# Reading a nanobody interface on a bacterial UPF0301 protein

The surface this nanobody covers is made mostly of strands and loops, with a glutamine contributed by a helix, and it mixes nonpolar side chains with polar and charged ones. It belongs to the bacterial UPF0301 protein DRQ39_01985.

Target sequence: MAISLKNHFLIAMPSLNDTFFYHSVIYLCEHDDEGAMGLIINRPTQIMLDELLAHININCDSAPPKTTPILFGGPVQKSQGLVLHDSAGNWNSSKQISDHIFLTTSTDILKTIGTDEGPKHTLVALGYAGWGAGQLEQEIADNSWLTVAANDDILFHTPSKQRWQAAATLLGIDINLISDMVGHA

Starting nanobody: QWQLVESGGGLVQAGGSLRLSCTASGFSIFFRIMGWYRQTAGNEREWVAFINLGGDTKYADSVKGRFTISRDNAKNTVYLQMNSLKPEDTAVYYCATIKAYPGGGDVKEIYWGQGTPVTVSS

This is the structural model for those sequences.
């Protein structure tokens, strides 16, 4: 009887030195007995949303393209676009994660960003992180991650570079001051 | 229980078409890269096509332009439309899914269906 961490943040402990996950915050989109899938939400790339839209030949009919950076969501399928957002709209490939959060993997949502028909808030990422059966649970047991229920403010209203510390603050922790989180004492 | 069940195989004349289906149960294909492989007797399985979570596709050179992979997440089903079939397309076709892992490199697990035989006569 494992409790699912779907719709939680994973907060990389300072001791985690993996190249992709150093000081990362991950939003977990799926977690079950067969594994997990999530997006790094605090790793901006040099690609801007307007550059992505122009590259895939999508014209915005309303607001001009954003200068918002595209996020590096993780090492799996690095060219796969994924959009976390707050709209229940009729997208070609979309999954509800929580009461307020959706993951859309089809490009039809990109045409709607900044319009009345689209989501009010979005995160656009390239690539994702995955875990096999039991792998995330073992990494948590090894003190690689802190976990906390996600909130919309960190997802949509917190600058990406502040999200690691902001997520730790939900737990009452100054993550930069942690010296030893192992519970053997 | 995870299960992938292929259907739609059979005997077809060269130049003809078949549509293979693969229905998943026990998991959602939404979070998975899905694909097709094929195998002739005495040989290793060869990759045919992949489709990612967003519907982007890749094909082996030998089938490019003739085969189309697609997915229907609502039916939890992946398709392979095979057109302009040649005798060398004769094989057992396997639906597959890939699980990818973090940790500095791709660690992949491939889960296979039972396979569906396709015979293309000249």
């Amino acid at each position: 009887m494992a409790i699912s961490l779907k719709n939680h943040f994973l907060i990389a402990m300072p001791s985690l030195n993996d190249t992709f996950f150093y000081h990362s915050v991950i939003y977990l989109c799926e977690h079950d007995d067969e594994g997990a899938m999530g997006l790094i939400i605090n790793r901006p790339t040099q690609i801007m949303l307007d550059e992505l839209l122009a590259h895939i030949n999508i014209n915005c009919d309303s607001a001009p393209p954003k200068t918002t950076p595209i996020l590096f969501g993780g090492p799996v399928q690095k060219s796969q676009g994924l959009v976390l957002h707050d709209s229940a709209g009729n997208w070609n490939s979309s999954k509800q994660i929580s009461d307020h959060i959706f993951l859309t993997t089809s490009t039809d949502i990109l045409k709607t960003i900044g319009t009345d028909e689209g989501p009010k808030h979005t995160l656009v990422a390239l690539g994702y992180a995955g875990w096999g059966a039991g792998q995330l649970e073992q990494e948590i047991a090894d003190n690689s991650w802190l976990t906390v229920a996600a909130n919309d403010d960190i997802l949509f209203h917190t600058p990406s570079k502040q999200r690691w510390q902001a997520a730790a603050t939900l737990l009452g922790i100054d993550i930069n001051l942690i010296s030893d989180m192992v519970g053997h004492a | 229980q995870w299960q992938l069940v292929e259907s739609g195989g059979g005997l077809v004349q060269a130049g003809g078409s078949l549509r293979l289906s693969c229905t998943a149960s026990g998991f959602s294909i939404f979070f998975r890269i899905m694909g097709w492989y094929r195998q002739t007797a005495g040989n290793e399985r060869e990759w045919v096509a992949f489709i990612n979570l967003g519907g982007d596709t890749k094909y082996a050179d030998s089938v490019k332009g003739r085969f189309t992979i697609s997915r229907d997440n609502a039916k939890n089903t992946v398709y392979l439309q095979m057109n302009s079939l040649k005798p060398e397309d004769t094989a057992v076709y396997y639906c597959a899914t890939i699980k990818a892992y973090p940790g500095g490199g791709d660690v992949k697990e491939i889960y296979w269906g039972q396979g569906t035989p396709v015979t293309v006569s000249s």

Every structure and every change in binding described here is computed, and none has been checked by measurement. Residues are numbered sequentially along each chain, without an antibody numbering scheme. Each mutant carries substitutions in the binder and is compared with the incumbent, the best design so far, from which it is made.

## CDR2 and CDR1 against the target's strands

Q: Binder Leu53, in CDR2, rests against target Thr105 and Tyr128, and its backbone hydrogen-bonds to Gln80 and Thr105. Binder Pro102, in CDR3, touches target Gln135. After changing leucine 53 to tyrosine and proline 102 to tyrosine, does the binder attach better?

A: No, it is predicted to attach far less well, and no reliable bound structure emerges. Tyrosine may be too large for position 53, but this pair cannot separate the two effects.

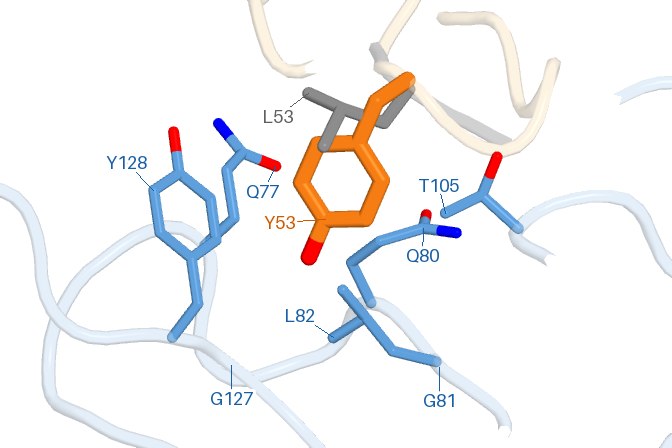
Leucine 53 to tyrosine, with the old side chain gray, the new one orange, and target residues including Gln80, Thr105 and Tyr128 blue. In every panel, a dashed line is a polar contact in that particular model; the discussion ignores those that don't recur across predictions.

Q: Does changing only leucine 53 to isoleucine, beside target Thr105 and Tyr128, compromise binding?

A: No, predicted binding is intact, though no better, so the incumbent stays. Ile53 lies against target Gln80, Thr105 and Tyr128 and keeps the backbone bond to Thr105. An aliphatic side chain of the same size seems to serve equally well.

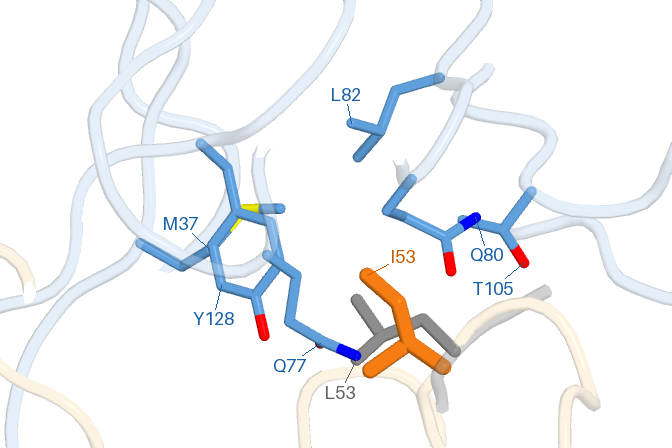
Leucine 53 to isoleucine, with target Gln80, Thr105 and Tyr128.

Q: Binder Phe31, in CDR1, leans on target Glu30 and Lys95, both in strands. Which binds more tightly, the incumbent or the phenylalanine 31 to aspartate mutant?

A: The incumbent, by a wide predicted margin. The mutant cannot be placed on the target with confidence. Aspartate probably gives up the ring's packing while bringing a negative charge close to target Glu30.

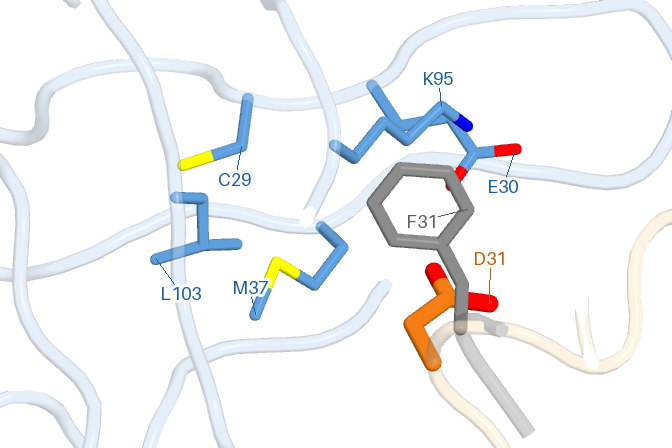
Phenylalanine 31 to aspartate, with target Cys29, Glu30, Met37 and Lys95.

## CDR3 and the target's loops

Q: Binder Ala100 only grazes target Gly130 and Trp131, and binder Gly103 only grazes target Asp18 and Phe21. Is changing alanine 100 to isoleucine and glycine 103 to serine likely to gain or lose affinity?

A: Likely neither: computed affinity holds, and the pair is not kept. Ile100 meets target Val76, while Ser103 finds no lasting partner. Among other shifts, binder Arg32 gains a salt bridge to target Asp32, and binder Leu53 loses its backbone bond to target Gln80. New contacts need not add up to a better design.

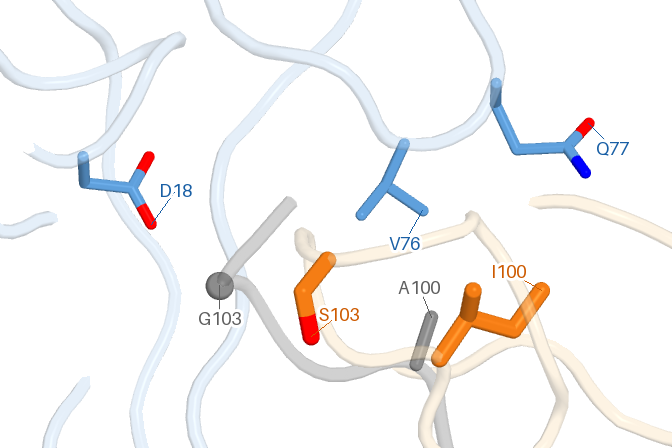
Alanine 100 to isoleucine and glycine 103 to serine, with target Asp18, Val76 and Gln77.

Q: Binder Ala100 still hardly reaches the target, and binder Pro102 still touches target Gln135. Does changing alanine 100 to tyrosine and proline 102 to tyrosine weaken or strengthen the association?

A: It strengthens the modelled association, and both substitutions enter the incumbent. Tyr100 settles against target Gly132, while Tyr102 has no steady contact in this model. A broad ring may suit the exposed backbone at a glycine, but neither substitution can take the credit alone.

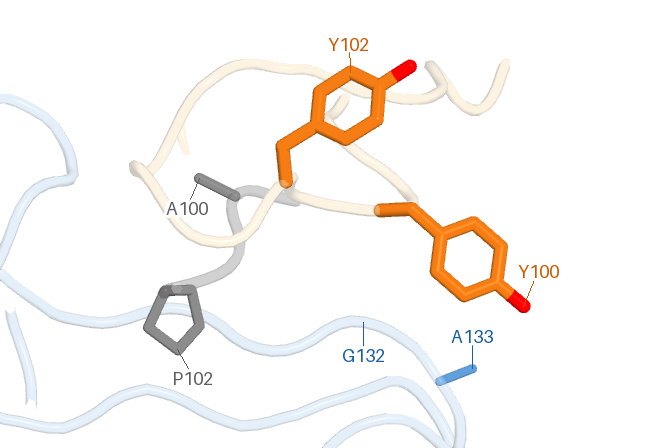
Alanine 100 to tyrosine and proline 102 to tyrosine, with the old binder laid onto the new pose near target Gly132 and Ala133.

Q: Binder Gly103 now brushes target Asp18, Phe20, Phe21 and Pro75. After changing glycine 103 to serine, does the binder attach better?

A: Yes, it is predicted to attach better, and the serine is carried forward. Ser103 itself only skims target Gln135, but nearby contacts rearrange: binder Lys99 bonds to the backbone of target Glu34, binder Tyr100 reaches target Val76, and binder Tyr101 trades Val76 for target Gly132. Serine is less flexible than glycine and may favor a useful loop shape. Any such effect seems to depend on its neighbors, since the earlier pairing with Ile100 brings no gain.

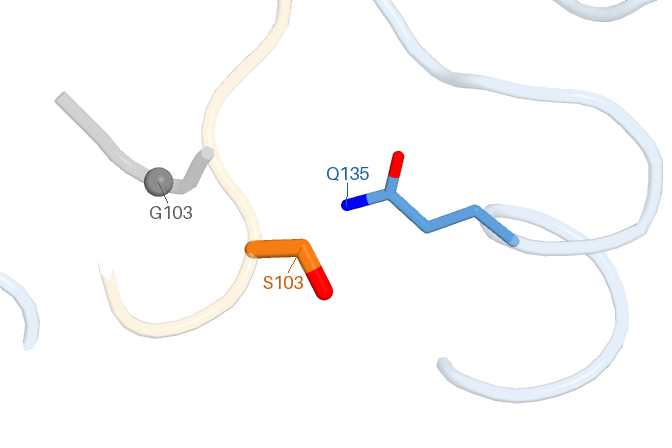
Glycine 103 to serine, with target Gln135.

Q: Binder Lys99 hydrogen-bonds to the backbone of target Glu34. Does lysine 99 to arginine compromise binding?

A: No, computed binding is about the same, and lysine stays. Arg99 keeps that bond, adds one to the backbone of target Trp131, forms a salt bridge with Glu30 and touches Gly35. Binder Tyr102, however, loses its packing against target Asp18. That loss, or the cost of stripping water from charged groups, may offset the additions.

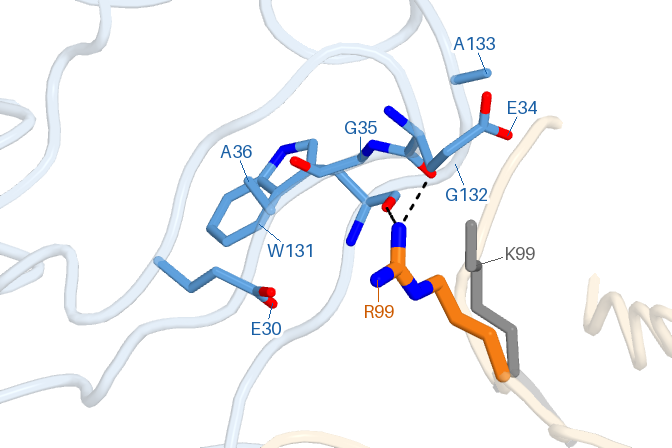
Lysine 99 to arginine, with target Glu30, Glu34, Gly35 and Trp131.

## Side-chain packing across the CDRs

Q: Binder Leu53 sits against target Thr105 and Tyr128, with backbone bonds to Gln80, Ser93 and Thr105. Which binds more tightly, the incumbent or the leucine 53 to phenylalanine mutant?

A: The incumbent does, in the prediction. Phe53 contacts target Gln80, Thr105 and Tyr128, but the backbone bonds from binder positions 53 and 54 to Gln80 disappear, and CDR1 contacts shift. The larger ring may fit only by nudging its surroundings.

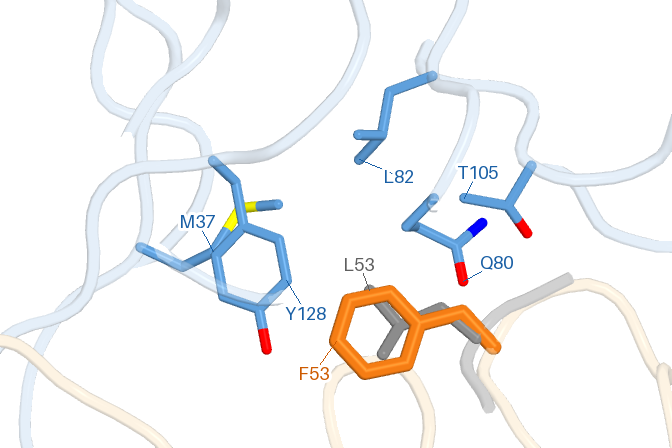
Leucine 53 to phenylalanine, with target Gln80, Thr105 and Tyr128.

Q: Binder Phe31 nestles among target Cys29, Glu30, Lys95 and Ile97. Is phenylalanine 31 to histidine likely to gain or lose affinity?

A: It is predicted to lose a great deal, and no trustworthy pose is found. Histidine keeps a ring but is smaller and more polar. Together with the aspartate result, this suggests that the site needs hydrophobic bulk.

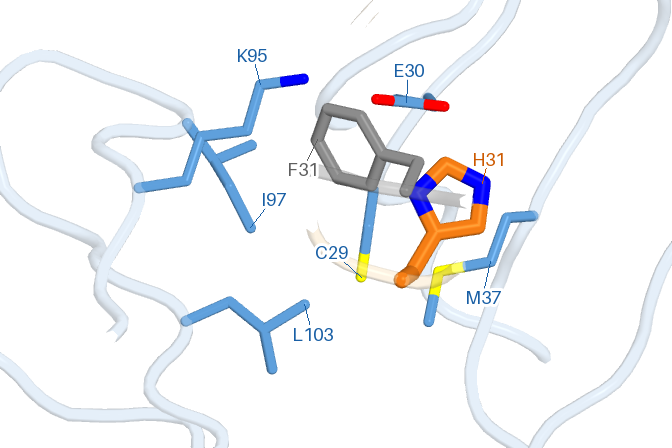
Phenylalanine 31 to histidine, with target Cys29, Glu30, Lys95 and Ile97.

Q: Binder Tyr101 lies across target Gly130, Trp131, Gly132 and Gln135. Does tyrosine 101 to leucine weaken or strengthen the association?

A: It weakens the predicted association. Leu101 makes only glancing contact with the same residues, and binder Tyr102 loses packing with target Asp18 and a backbone bond to Gln135. A flat ring probably covers this glycine-rich stretch better than a branched chain can.

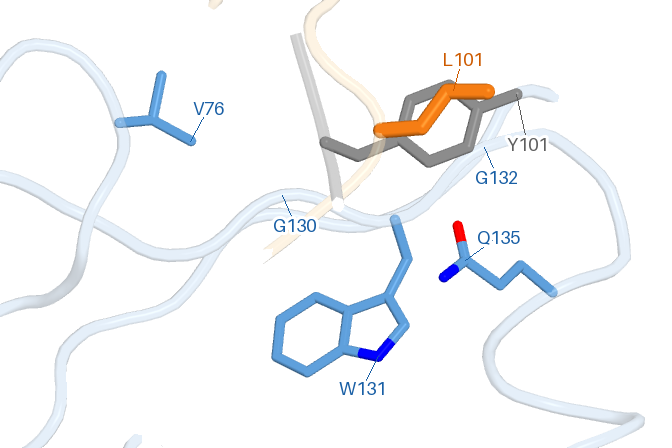
Tyrosine 101 to leucine, with target Gly130, Trp131, Gly132 and Gln135.

## CDR2 beside target Gln80

Q: The backbone of binder Gly54 hydrogen-bonds to target Gln80. After changing glycine 54 to isoleucine, does the binder attach better?

A: No, it is expected to attach far less well, and its position on the target becomes uncertain. A bulky, branched side chain may crowd the target or resist a backbone shape that glycine adopts easily.

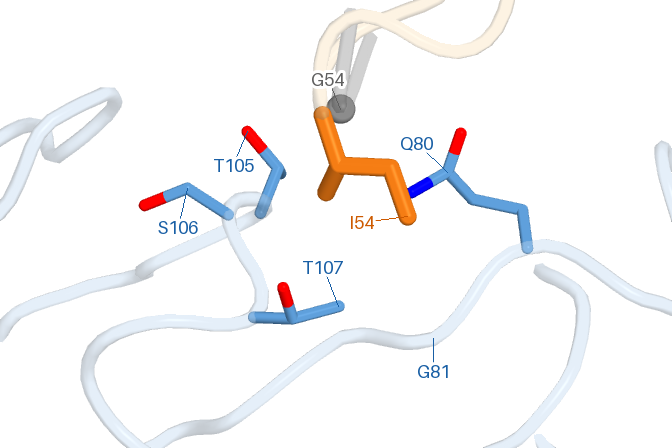
Glycine 54 to isoleucine, with the mutant laid onto the earlier design's pose near target Gln80, Thr105 and Ser106.

Q: Binder Leu53 touches target Thr105 and Tyr128, and both it and binder Gly54 bond to target Gln80. Does changing leucine 53 to phenylalanine and glycine 54 to serine compromise binding?

A: Yes, modelled binding is compromised. Ser54 hydrogen-bonds to target Gln80 and the backbone of Thr105, Phe53 makes the same contacts as it does alone, and binder Ile33 leaves target Gln77. Phenylalanine alone also fares worse, so it may account for the loss. The small serine may be tolerated, but it does not rescue the pair.

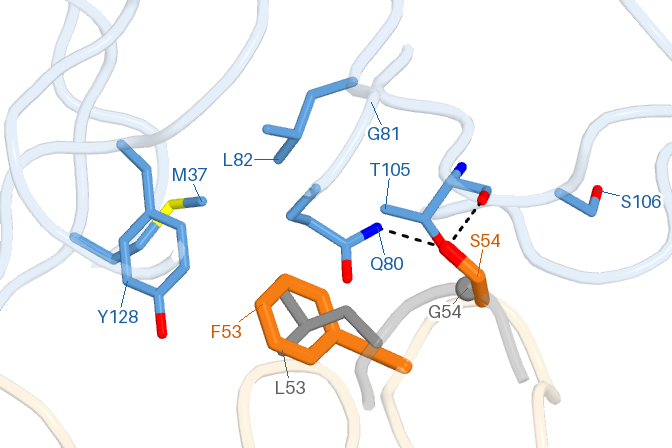
Leucine 53 to phenylalanine and glycine 54 to serine, with target Gln80, Thr105 and Tyr128.

## Around target Gly130, Tyr128 and Pro75

Q: Binder Tyr101 covers target Gly130 through Gly132, along with Gln135. Which binds more tightly, the incumbent or the tyrosine 101 to alanine mutant?

A: The prediction favors the incumbent. Ala101 scarcely reaches target Gly130, Gly132 and Gln135, and other contacts are unchanged. As with leucine, the likely cost is the missing ring surface.

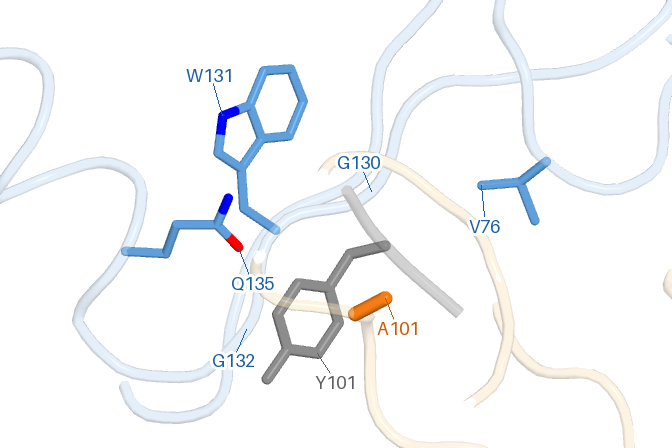
Tyrosine 101 to alanine, with target Gly130, Trp131, Gly132 and Gln135.

Q: Binder Leu53 still rests on target Thr105 and Tyr128. With the present CDR3, is leucine 53 to isoleucine likely to gain or lose affinity?

A: Likely neither: predicted affinity holds, and leucine stays. Ile53 touches target Gln80, Thr105 and Tyr128 and keeps the backbone bonds to Ser93 and Thr105. Size appears to matter more here than where the chain branches.

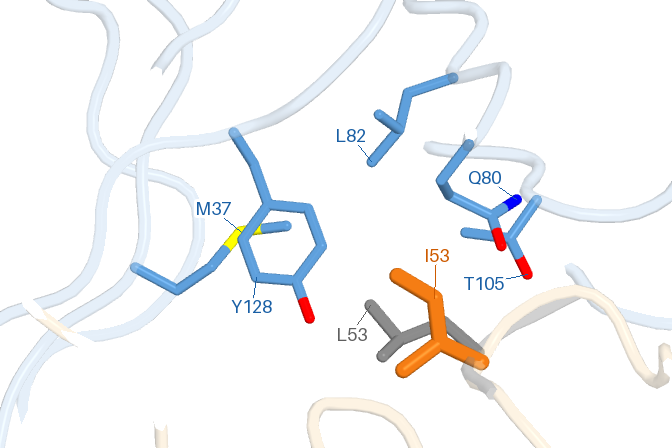
Leucine 53 to isoleucine, with target Met37, Gln80, Thr105 and Tyr128.

Q: Binder Asp106, in CDR3, has no persistent contact with the target. Does aspartate 106 to valine weaken or strengthen the association?

A: It strengthens the computed association, and valine joins the incumbent. Val106 only brushes target Pro75. Binder Phe31, Tyr100 and Tyr102 gain contacts with target Met37, Gln77 and Pro75, respectively, while others lapse, including the bond from binder Gly54 to target Gln80. Removing a charge may help the loop settle, but the contacts do not clearly explain the gain.

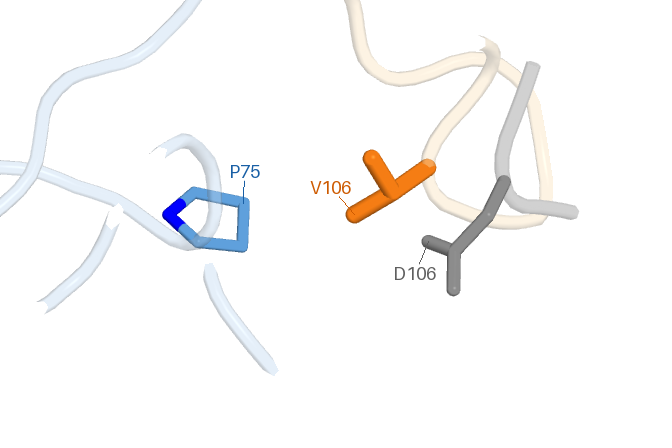
Aspartate 106 to valine, with target Pro75.

Q: Binder Leu53 now presses only on target Thr105, with backbone bonds to Ser93 and Thr105. After changing leucine 53 to phenylalanine in this setting, does the binder attach better?

A: No, it is again predicted to attach less well. Phe53 reaches target Gln80 and Tyr128 but stops packing against Thr105. Binder Phe30 loses contact with target Leu103, and binder Asn73 loses its hydrogen bond to target Ser93. Once more, the ring seems to displace its neighbors.

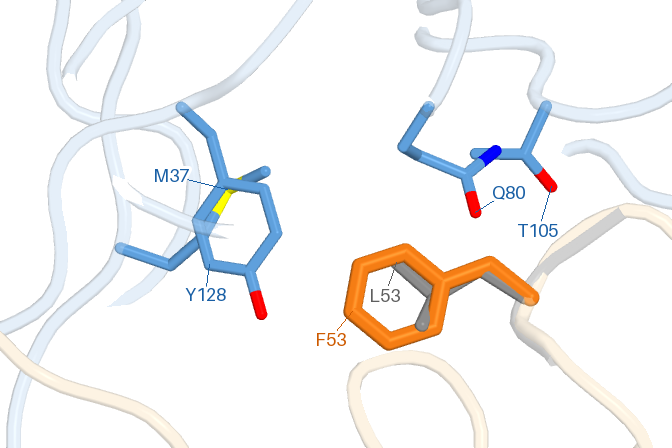
Leucine 53 to phenylalanine, with target Met37, Gln80, Thr105 and Tyr128.

## The whole interface

The best design in the series combines alanine 100 to tyrosine, proline 102 to tyrosine, glycine 103 to serine and aspartate 106 to valine. It is predicted to bind far better than the start, and its interface is modelled with confidence.

Final nanobody: QWQLVESGGGLVQAGGSLRLSCTASGFSIFFRIMGWYRQTAGNEREWVAFINLGGDTKYADSVKGRFTISRDNAKNTVYLQMNSLKPEDTAVYYCATIKYYYSGGVVKEIYWGQGTPVTVSS

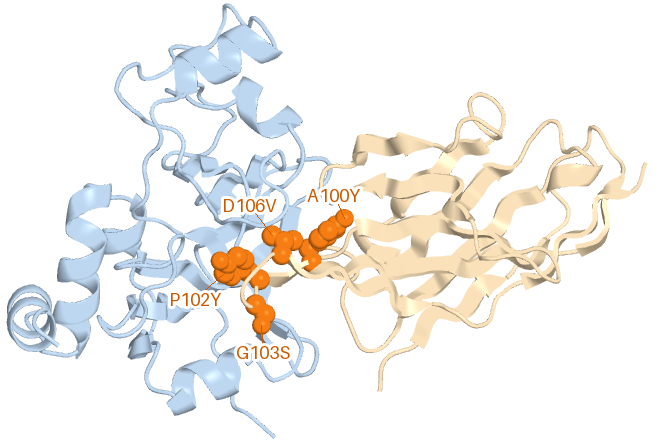
The final complex, with the target pale blue, the binder pale orange and the side chains that differ from the start as orange spheres.

In CDR1, the predictions favor a hydrophobic ring at binder position 31, against target Cys29, Glu30, Met37 and Lys95. Binder Phe30 also lies along the target's strands, though no mutant tests it. In CDR2, they favor leucine or isoleucine at 53, with its backbone bonded to target Ser93 and Thr105, followed by glycine at 54.

In CDR3, they favor a run of tyrosines. Binder Tyr100 meets target Val76 and Gln77, binder Tyr101 covers target Gly130 through Gly132, and binder Tyr102 lies against target Phe20, Phe21 and Pro75 while hydrogen-bonding to Asp18. Of these three, only Tyr101 is tested on its own. Binder Ser103 and Val106 help despite little direct contact, and either lysine or arginine serves at 99.

The predictions argue against polar or charged replacements at binder position 31, aromatic rings at 53, branched bulk at 54 and removal of the ring at 101.